A histidine on a surface loop of the bacterial type III effector protein HopJ stood out at this binding site, because the starting binder met it in two ways: by packing against it and by hydrogen bonding to its backbone. That binder was a 64-residue miniprotein with two helices. Nothing was measured in a lab, so every structure and outcome here is a computed prediction.

Target sequence: MTPRQLIDRIRRGDGVTFADVLETIAAHYHYTPTAFANGLGARRFVNAAGENEGSCKIFAFARLHGLNEAETLALFGEHYRHVLDTPTGTDHRNIRTFMADGWAGIEFFGEALRPRR

Starting binder: MTPKETMDAAEAIEISLERKIFPYENEGIEDLASHPEYRKYKGELREIKAFMRALGKRYKEYDN

Structure prediction before any mutation:
Amino acid sequence: MTPRQLIDRIRRGDGVTFADVLETIAAHYHYTPTAFANGLGARRFVNAAGENEGSCKIFAFARLHGLNEAETLALFGEHYRHVLDTPTGTDHRNIRTFMADGWAGIEFFGEALRPRR
Amino acid sequence: MTPKETMDAAEAIEISLERKIFPYENEGIEDLASHPEYRKYKGELREIKAFMRALGKRYKEYDN
């Protein structure tokens, strides 16, 4: 699946799986483990380079394509649904924090994705 | 198998491991690193990444 096809699915509301998103990113981008911050104020935390790589890839992909917050959350697939079903949960901190603070809270400390060679 | 085909197969293994790891990450559990399945998958992920780096280095040198 191409990045355009993936984004078109998200925008139509057709849904995607987490695996489809990772496969699309791997097929079309060179990934470099990169640190990034998520959240504002007291919610802010830093993901070290090499940690939470699924979130790193998805936020980087969504940033490159100018996706809004809802479109970005949909890229997490079944994991976003799990978070919605568990509003008091503490798992998936990156998803929950992005739901609260959105793009305003995201800061990359490098270039995680470059278009394929 | 071509270098591209070998790299594609390694990437499929990496993705499979990332899928297995993702539910464990950011759970707020201090002993996550001691969790048997998590430790196994993280170890395997480290190994496949090292393999991909080594293959990528040879591929780059070969193509230069």
């Amino acid at each position: 699946m191409t990045p355009r096809q993936l984004i078109d699915r998200i925008r139509r509301g057709d849904g995607v799986t987490f695996a489809d998103v990772l496969e699309t990113i791997a097929a079309h981008y060179h990934y470099t483990p990169t640190a990034f911050a998520n959240g504002l104020g007291a919610r802010r935390f830093v993901n070290a380079a090499g940690e939470n790589e699924g979130s790193c890839k998805i936020f980087a992909f969504a940033r490159l394509h100018g996706l809004n917050e809802a479109e970005t959350l949909a890229l997490f697939g079944e994991h976003y649904r799990h978070v919605l079903d568990t509003p008091t949960g503490t798992d998936h901190r990156n998803i929950r924090t992005f739901m609260a603070d959105g793009w305003a809270g995201i800061e990359f400390f490098g270039e995680a994705l470059r278009p394929r060679r | 198998m071509t270098p591209k085909e070998t790299m594609d197969a390694a990437e499929a293994i990496e993705i499979s491991l990332e899928r297995k790891i993702f539910p464990y990450e950011n759970e707020g559990i201090e002993d996550l690193a001691s969790h048997p399945e998590y430790r196994k998958y993280k170890g395997e992920l480290r190994e496949i990444k090292a393999f991909m780096r080594a293959l990528g280095k040879r591929y780059k040198e070969y193509d230069n």

In the starting model, the binder's first helix supplied most of the interface. Its I15 lay against target L22 and E23, its R19 against target A19, and its F22 among target F18, G54, F76, H79 and H92, the loop histidine. Binder E18 formed a salt bridge with target K57 while sitting near the like-charged target E53. Further along, binder E25 hydrogen bonded to the backbone of target N52, binder N26 bonded to target N52, N94 and the H92 backbone, and binder E27 rested on target D91. From the second helix, binder K49 paired with target E53.

I compare each mutant with the working design, meaning the best sequence up to that point. Every mutation is in the binder.

For the F22N mutant, predicted affinity fell relative to the starting design. The phenylalanine had filled a largely aromatic pocket on the target, whereas the mutant could not be placed on the target with any confidence. Asparagine is small and polar, so it probably could not replace the ring's packing against target F18, F76 and the two histidines. F22 stayed.

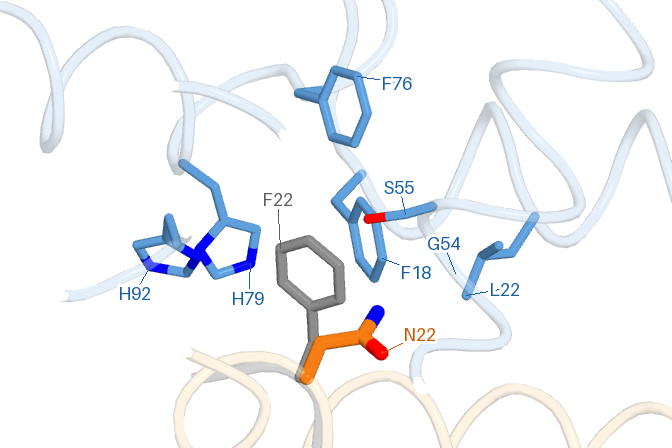
F22N laid onto the earlier design's pose, with the old side chain in gray, the new one in orange and target residues including F18, F76, H79 and H92 in blue. Dashes in these pictures mark polar contacts in a single prediction; some don't hold up in repeat predictions, and the text doesn't count them.

When E25T was introduced into the working design, modelled binding declined. The glutamate, near the end of the first helix, had lain against target N52 and hydrogen bonded to its backbone. With threonine there was no reliable bound arrangement to inspect. A plausible reading is that the shorter, uncharged side chain could not reach that loop as the carboxylate had. The mutation was dropped.

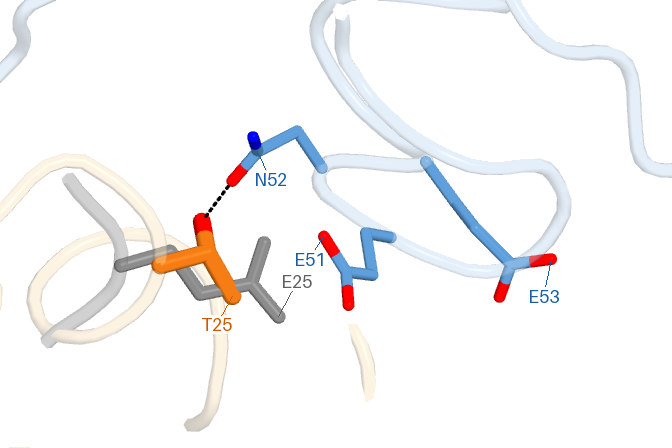
E25T beside target E51, N52 and E53.

Given K49R, the mutant was expected to surpass the working design in binding the target. Arginine kept the salt bridge that lysine had made from the second helix to target E53. It also came near the positive target K57, and binder N26 lost its hydrogen bond to target N94, so the contacts alone did not explain the gain. Arginine's broad, flat guanidinium group may simply have paired better with the carboxylate. K49R was carried forward.

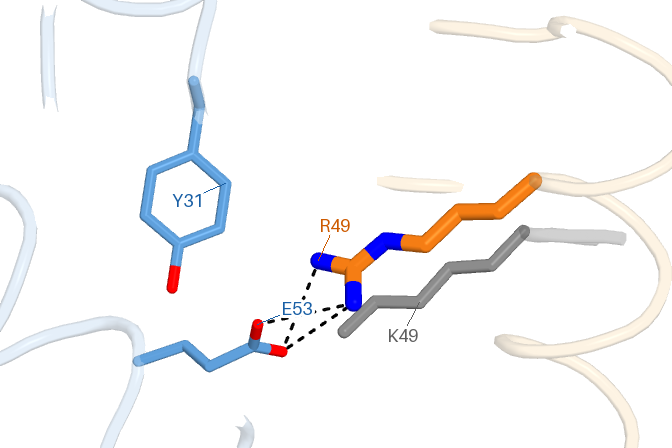
K49R with target Y31 and E53.

Set against the working design, the K60P mutant was predicted to bind tighter. Position 60 sat in the loop at the binder's C-terminal end, and neither lysine nor proline made lasting contact with the target. Further down the tail, however, binder N64 gained a backbone hydrogen bond to target H30. Proline restricts backbone motion, so it may have steered the tail toward the target. K60P joined K49R in the working design.

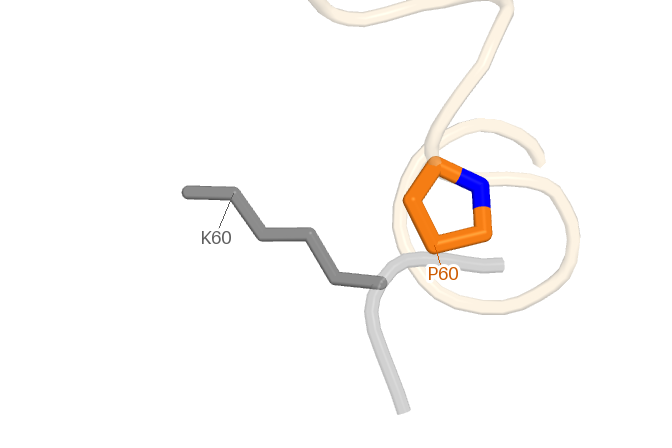
K60P, with no target residue near enough to be drawn.

The binder bearing F22I underperformed the working design in predicted binding. It settled on the target in a different pose, with the isoleucine against target A19, L22 and E23, away from most of the phenylalanine's former partners. This suggested that being hydrophobic was not enough for the pocket, since a branched aliphatic side chain has neither the reach nor the flat face of a ring. F22 was retained.

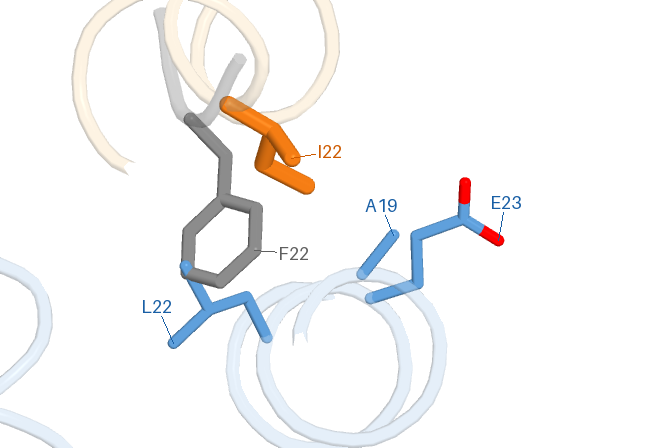
F22I with the old binder laid onto the new pose, near target A19, L22 and E23.

E25V yielded a binder computed to grip the target far less firmly than the working design. The hydrogen bond to the target N52 backbone disappeared and the pose changed, leaving the valine against target L22 and E53. Valine resembles threonine in shape and has no polar group at all, so it probably could not hold this end of the helix to the loop. The working design kept E25.

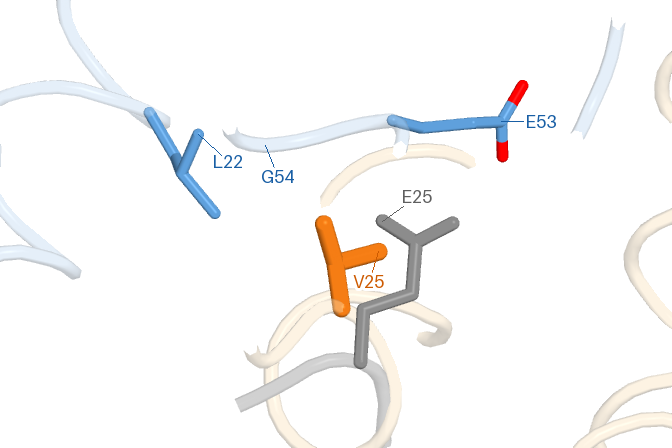
E25V with the old binder laid onto the new pose, near target L22, E53 and G54.

With E11Q, predicted affinity rose relative to the working design. The glutamate, on the first helix, had only grazed target R116. Glutamine instead lay against target A26 and hydrogen bonded to its backbone. An amide can donate a hydrogen bond to a backbone carbonyl, which a charged carboxylate cannot, and that was likely worth more than a marginal approach to an arginine. E11Q was kept alongside K49R and K60P.

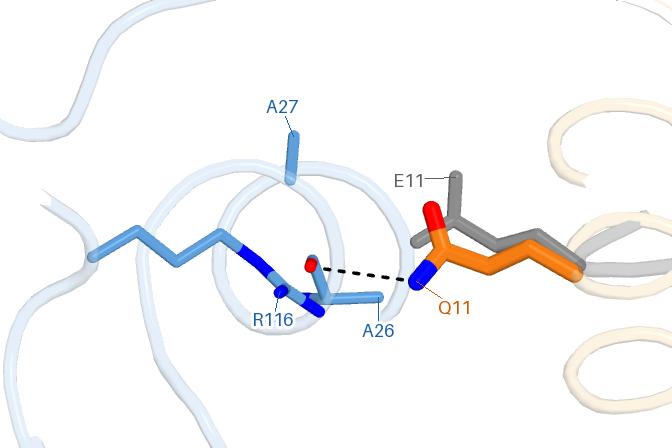
E11Q with target A26, A27 and R116.

When K42N went into the working design, computed binding declined. The lysine had reached from the second helix to the backbone of target G50, while the shorter asparagine made no persistent contact. Other contacts shifted too. Binder E25 traded its bond to the target N52 backbone for bonds to target S55 and the G54 backbone, binder N26 lost its backbone pairing with target H92, and binder F22 picked up target I95. The long lysine may have helped keep the binder aligned with these loops, and it stayed.

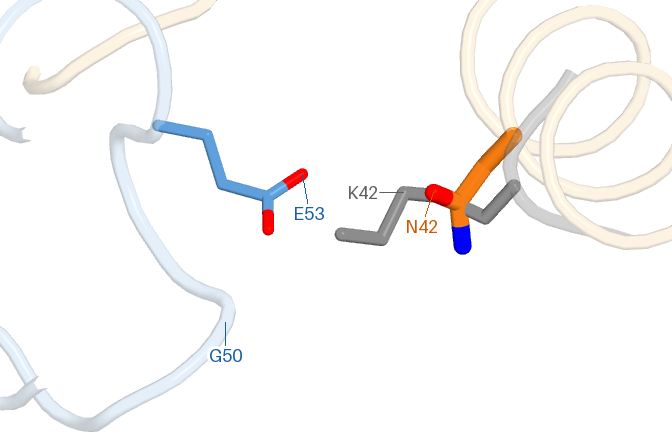
K42N near target G50 and E53.

Given E25Q, the mutant was expected to fall short of the working design in binding. Glutamine still rested on target N52 but no longer hydrogen bonded to its backbone. Because the two side chains are nearly the same size, this comparison was more informative than those with threonine and valine. It pointed to the carboxylate itself, a strong hydrogen bond acceptor, as the useful feature. The mutation was not kept.

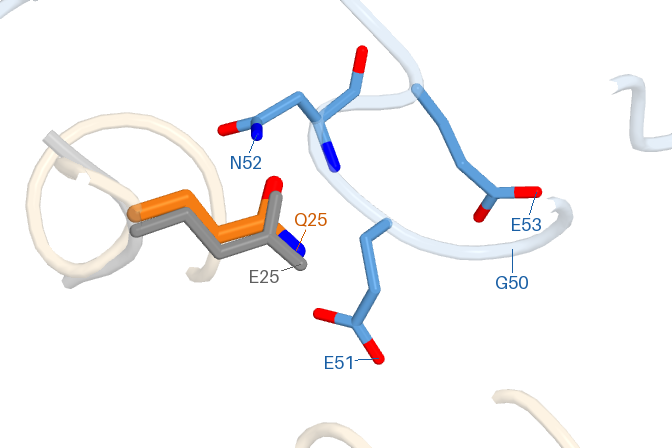
E25Q alongside target G50, E51, N52 and E53.

Compared with the working design, the R49W mutant was predicted to bind far more weakly. The arginine had been paired with target E53, and the tryptophan version gave no trustworthy pose. Losing the positive charge while placing a bulky, rigid ring beside a charged patch could account for that, though the two effects could not be separated here. R49 remained.

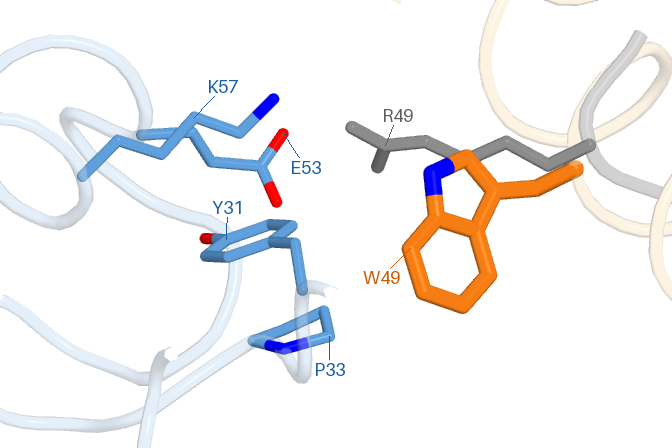
R49W with target Y31, P33, E53 and K57.

The binder bearing F22N, this time on top of E11Q, K49R and K60P, underperformed the working design by a wide margin in the prediction. Once again, the ring's contacts with target F18, G54, F76, H79 and H92 gave way to a complex that could not be modelled with confidence. The gains made elsewhere apparently could not stand in for filling this pocket, and the mutation was discarded.

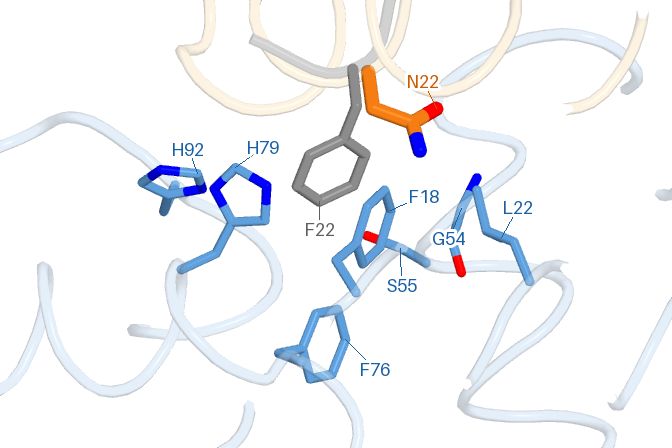
F22N laid onto the earlier design's pose, among target residues including F18, G54, F76, H79 and H92.

F22H produced a binder expected to hold the target far less firmly than the working design. Histidine preserved a flat aromatic ring, yet no dependable pose emerged to replace the phenylalanine's. Its ring is smaller and much more polar, so it probably paid more to shed water and gained less from packing against target F18 and F76. The working design was unchanged.

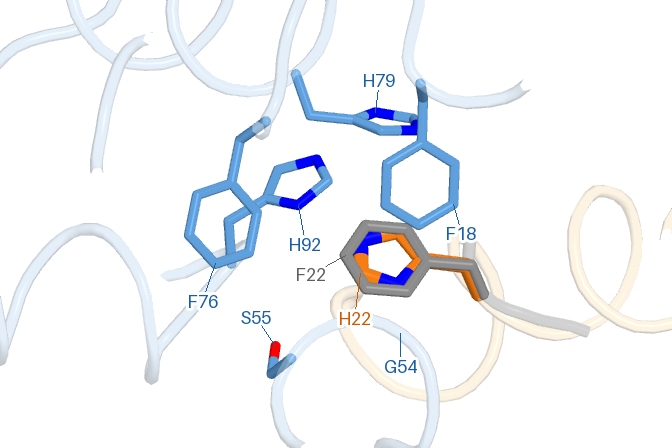
F22H among target F18, G54, S55, F76, H79 and H92.

For the R19L mutant, modelled affinity rose above that of the working design. The arginine, about one helical turn from binder F22, had touched only target A19 and formed no salt bridge. Leucine kept that contact and added target F18, although binder I15 lost its contact with target L22. A compact nonpolar side chain likely suited the hydrophobic rim of the pocket better than an unpaired charge. R19L was carried forward.

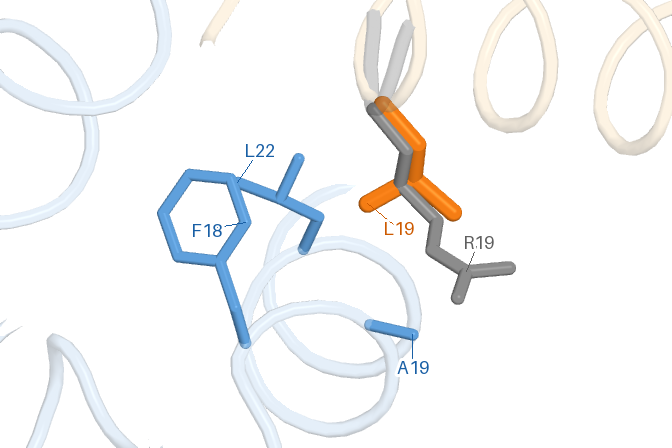
R19L next to target F18, A19 and L22.

When R49A was introduced, predicted binding declined from that of the working design. Alanine lost the salt bridge to target E53 and found no stable partner of its own. Binder N26 also lost its hydrogen bond to target N52, and binder I15 shifted from target A26 back to L22. Since a small neutral residue and a large one had both fared worse, the long, positively charged side chain seemed to be what mattered. R49 stayed.

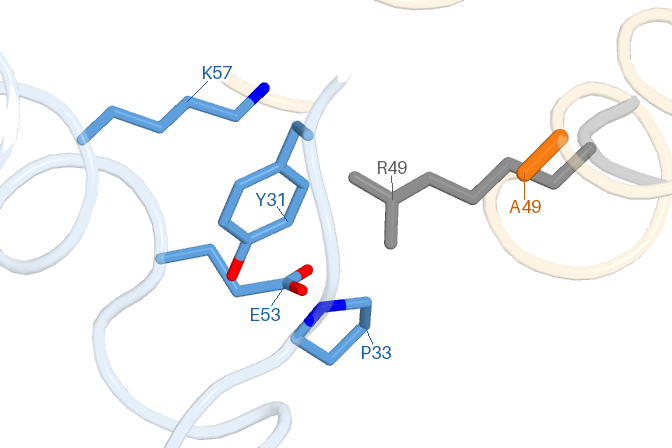
R49A with target Y31, P33, E53 and K57.

Given I15F, the mutant was expected to fall far short of the working design in binding. Isoleucine had sat against target E23 and A26, whereas phenylalanine lay against target A19, L22 and E23. Binder Q11 lost both its packing and its hydrogen bond at target A26, and binder F22 lost touch with target F76. The larger ring may have wedged the first helix out of position, spoiling contacts on either side of it. I15 was retained.

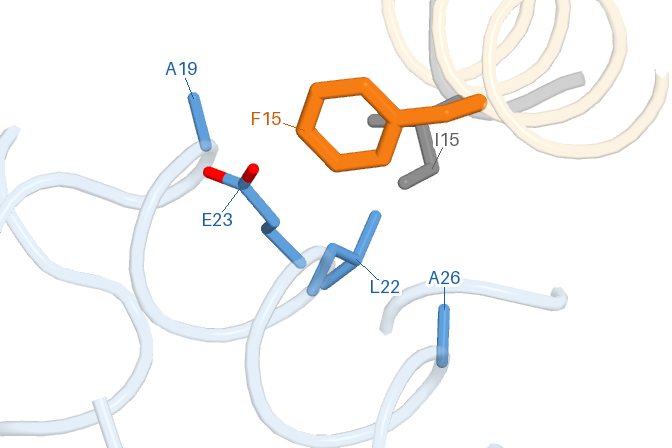
I15F with target A19, L22, E23 and A26.

The F22Y mutant and the working design were predicted to bind about equally well. Tyrosine kept the contacts with target F18, G54 and H79 but not those with F76 and H92. The shared six-membered ring presumably supplied most of what the pocket needed, though the contacts did not show why those losses cost so little. With no clear gain, F22 stayed.

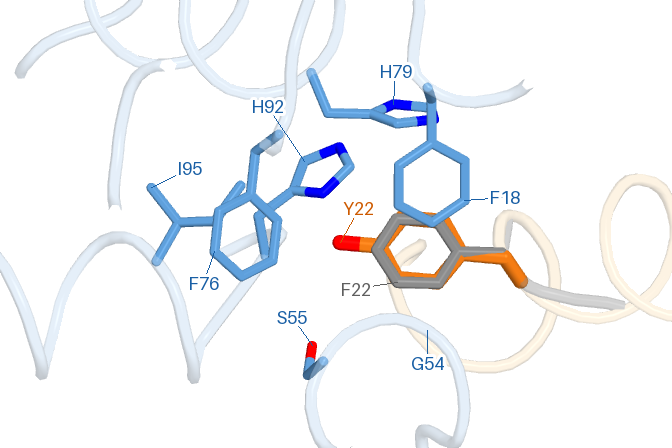
F22Y among target residues including F18, G54, F76, H79, H92 and I95.

The best design overall carried E11Q, R19L, K49R and K60P. It was predicted to bind far better than the start, and its interface was modelled with confidence.

Final binder: MTPKETMDAAQAIEISLELKIFPYENEGIEDLASHPEYRKYKGELREIRAFMRALGKRYPEYDN

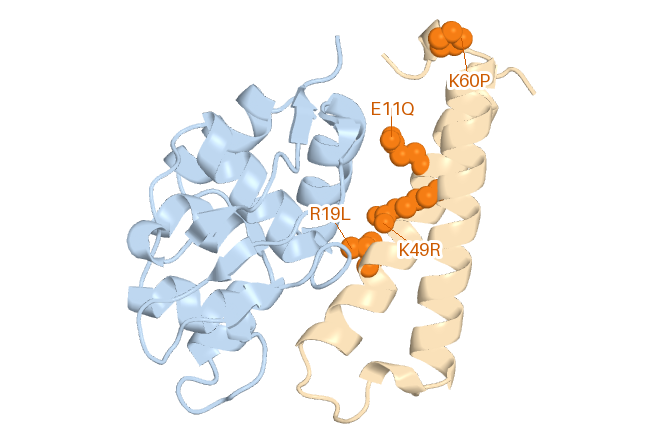
The whole final complex, with the target in pale blue, the binder in pale orange and the side chains that differ from the start as orange spheres.

Taken together, the predictions favored a binder that placed a six-membered aromatic ring, phenylalanine or tyrosine, at position 22 in the pocket around target F18, G54 and H79. Along the same helix they favored medium-sized aliphatic residues, with leucine at 19 against target F18 and A19, and isoleucine at 15 against target E23 and A26.

Around that core, they favored polar side chains able to reach the target's backbone: glutamine at 11 for A26, glutamate at 25 for N52 and lysine at 42 for G50. Arginine at 49 was the preferred partner for target E53. Proline at 60 seemed to help indirectly, in a tail whose D63 and N64 ended up bonded to target H30, with N64 also meeting target R117. Binder E18 and N26 contributed a salt bridge and hydrogen bonds but were never varied.

The predictions disfavored asparagine, histidine or isoleucine at 22, a bulky ring at 15, loss of the carboxylate at 25, and neutral replacements for the long basic side chains at 42 and 49.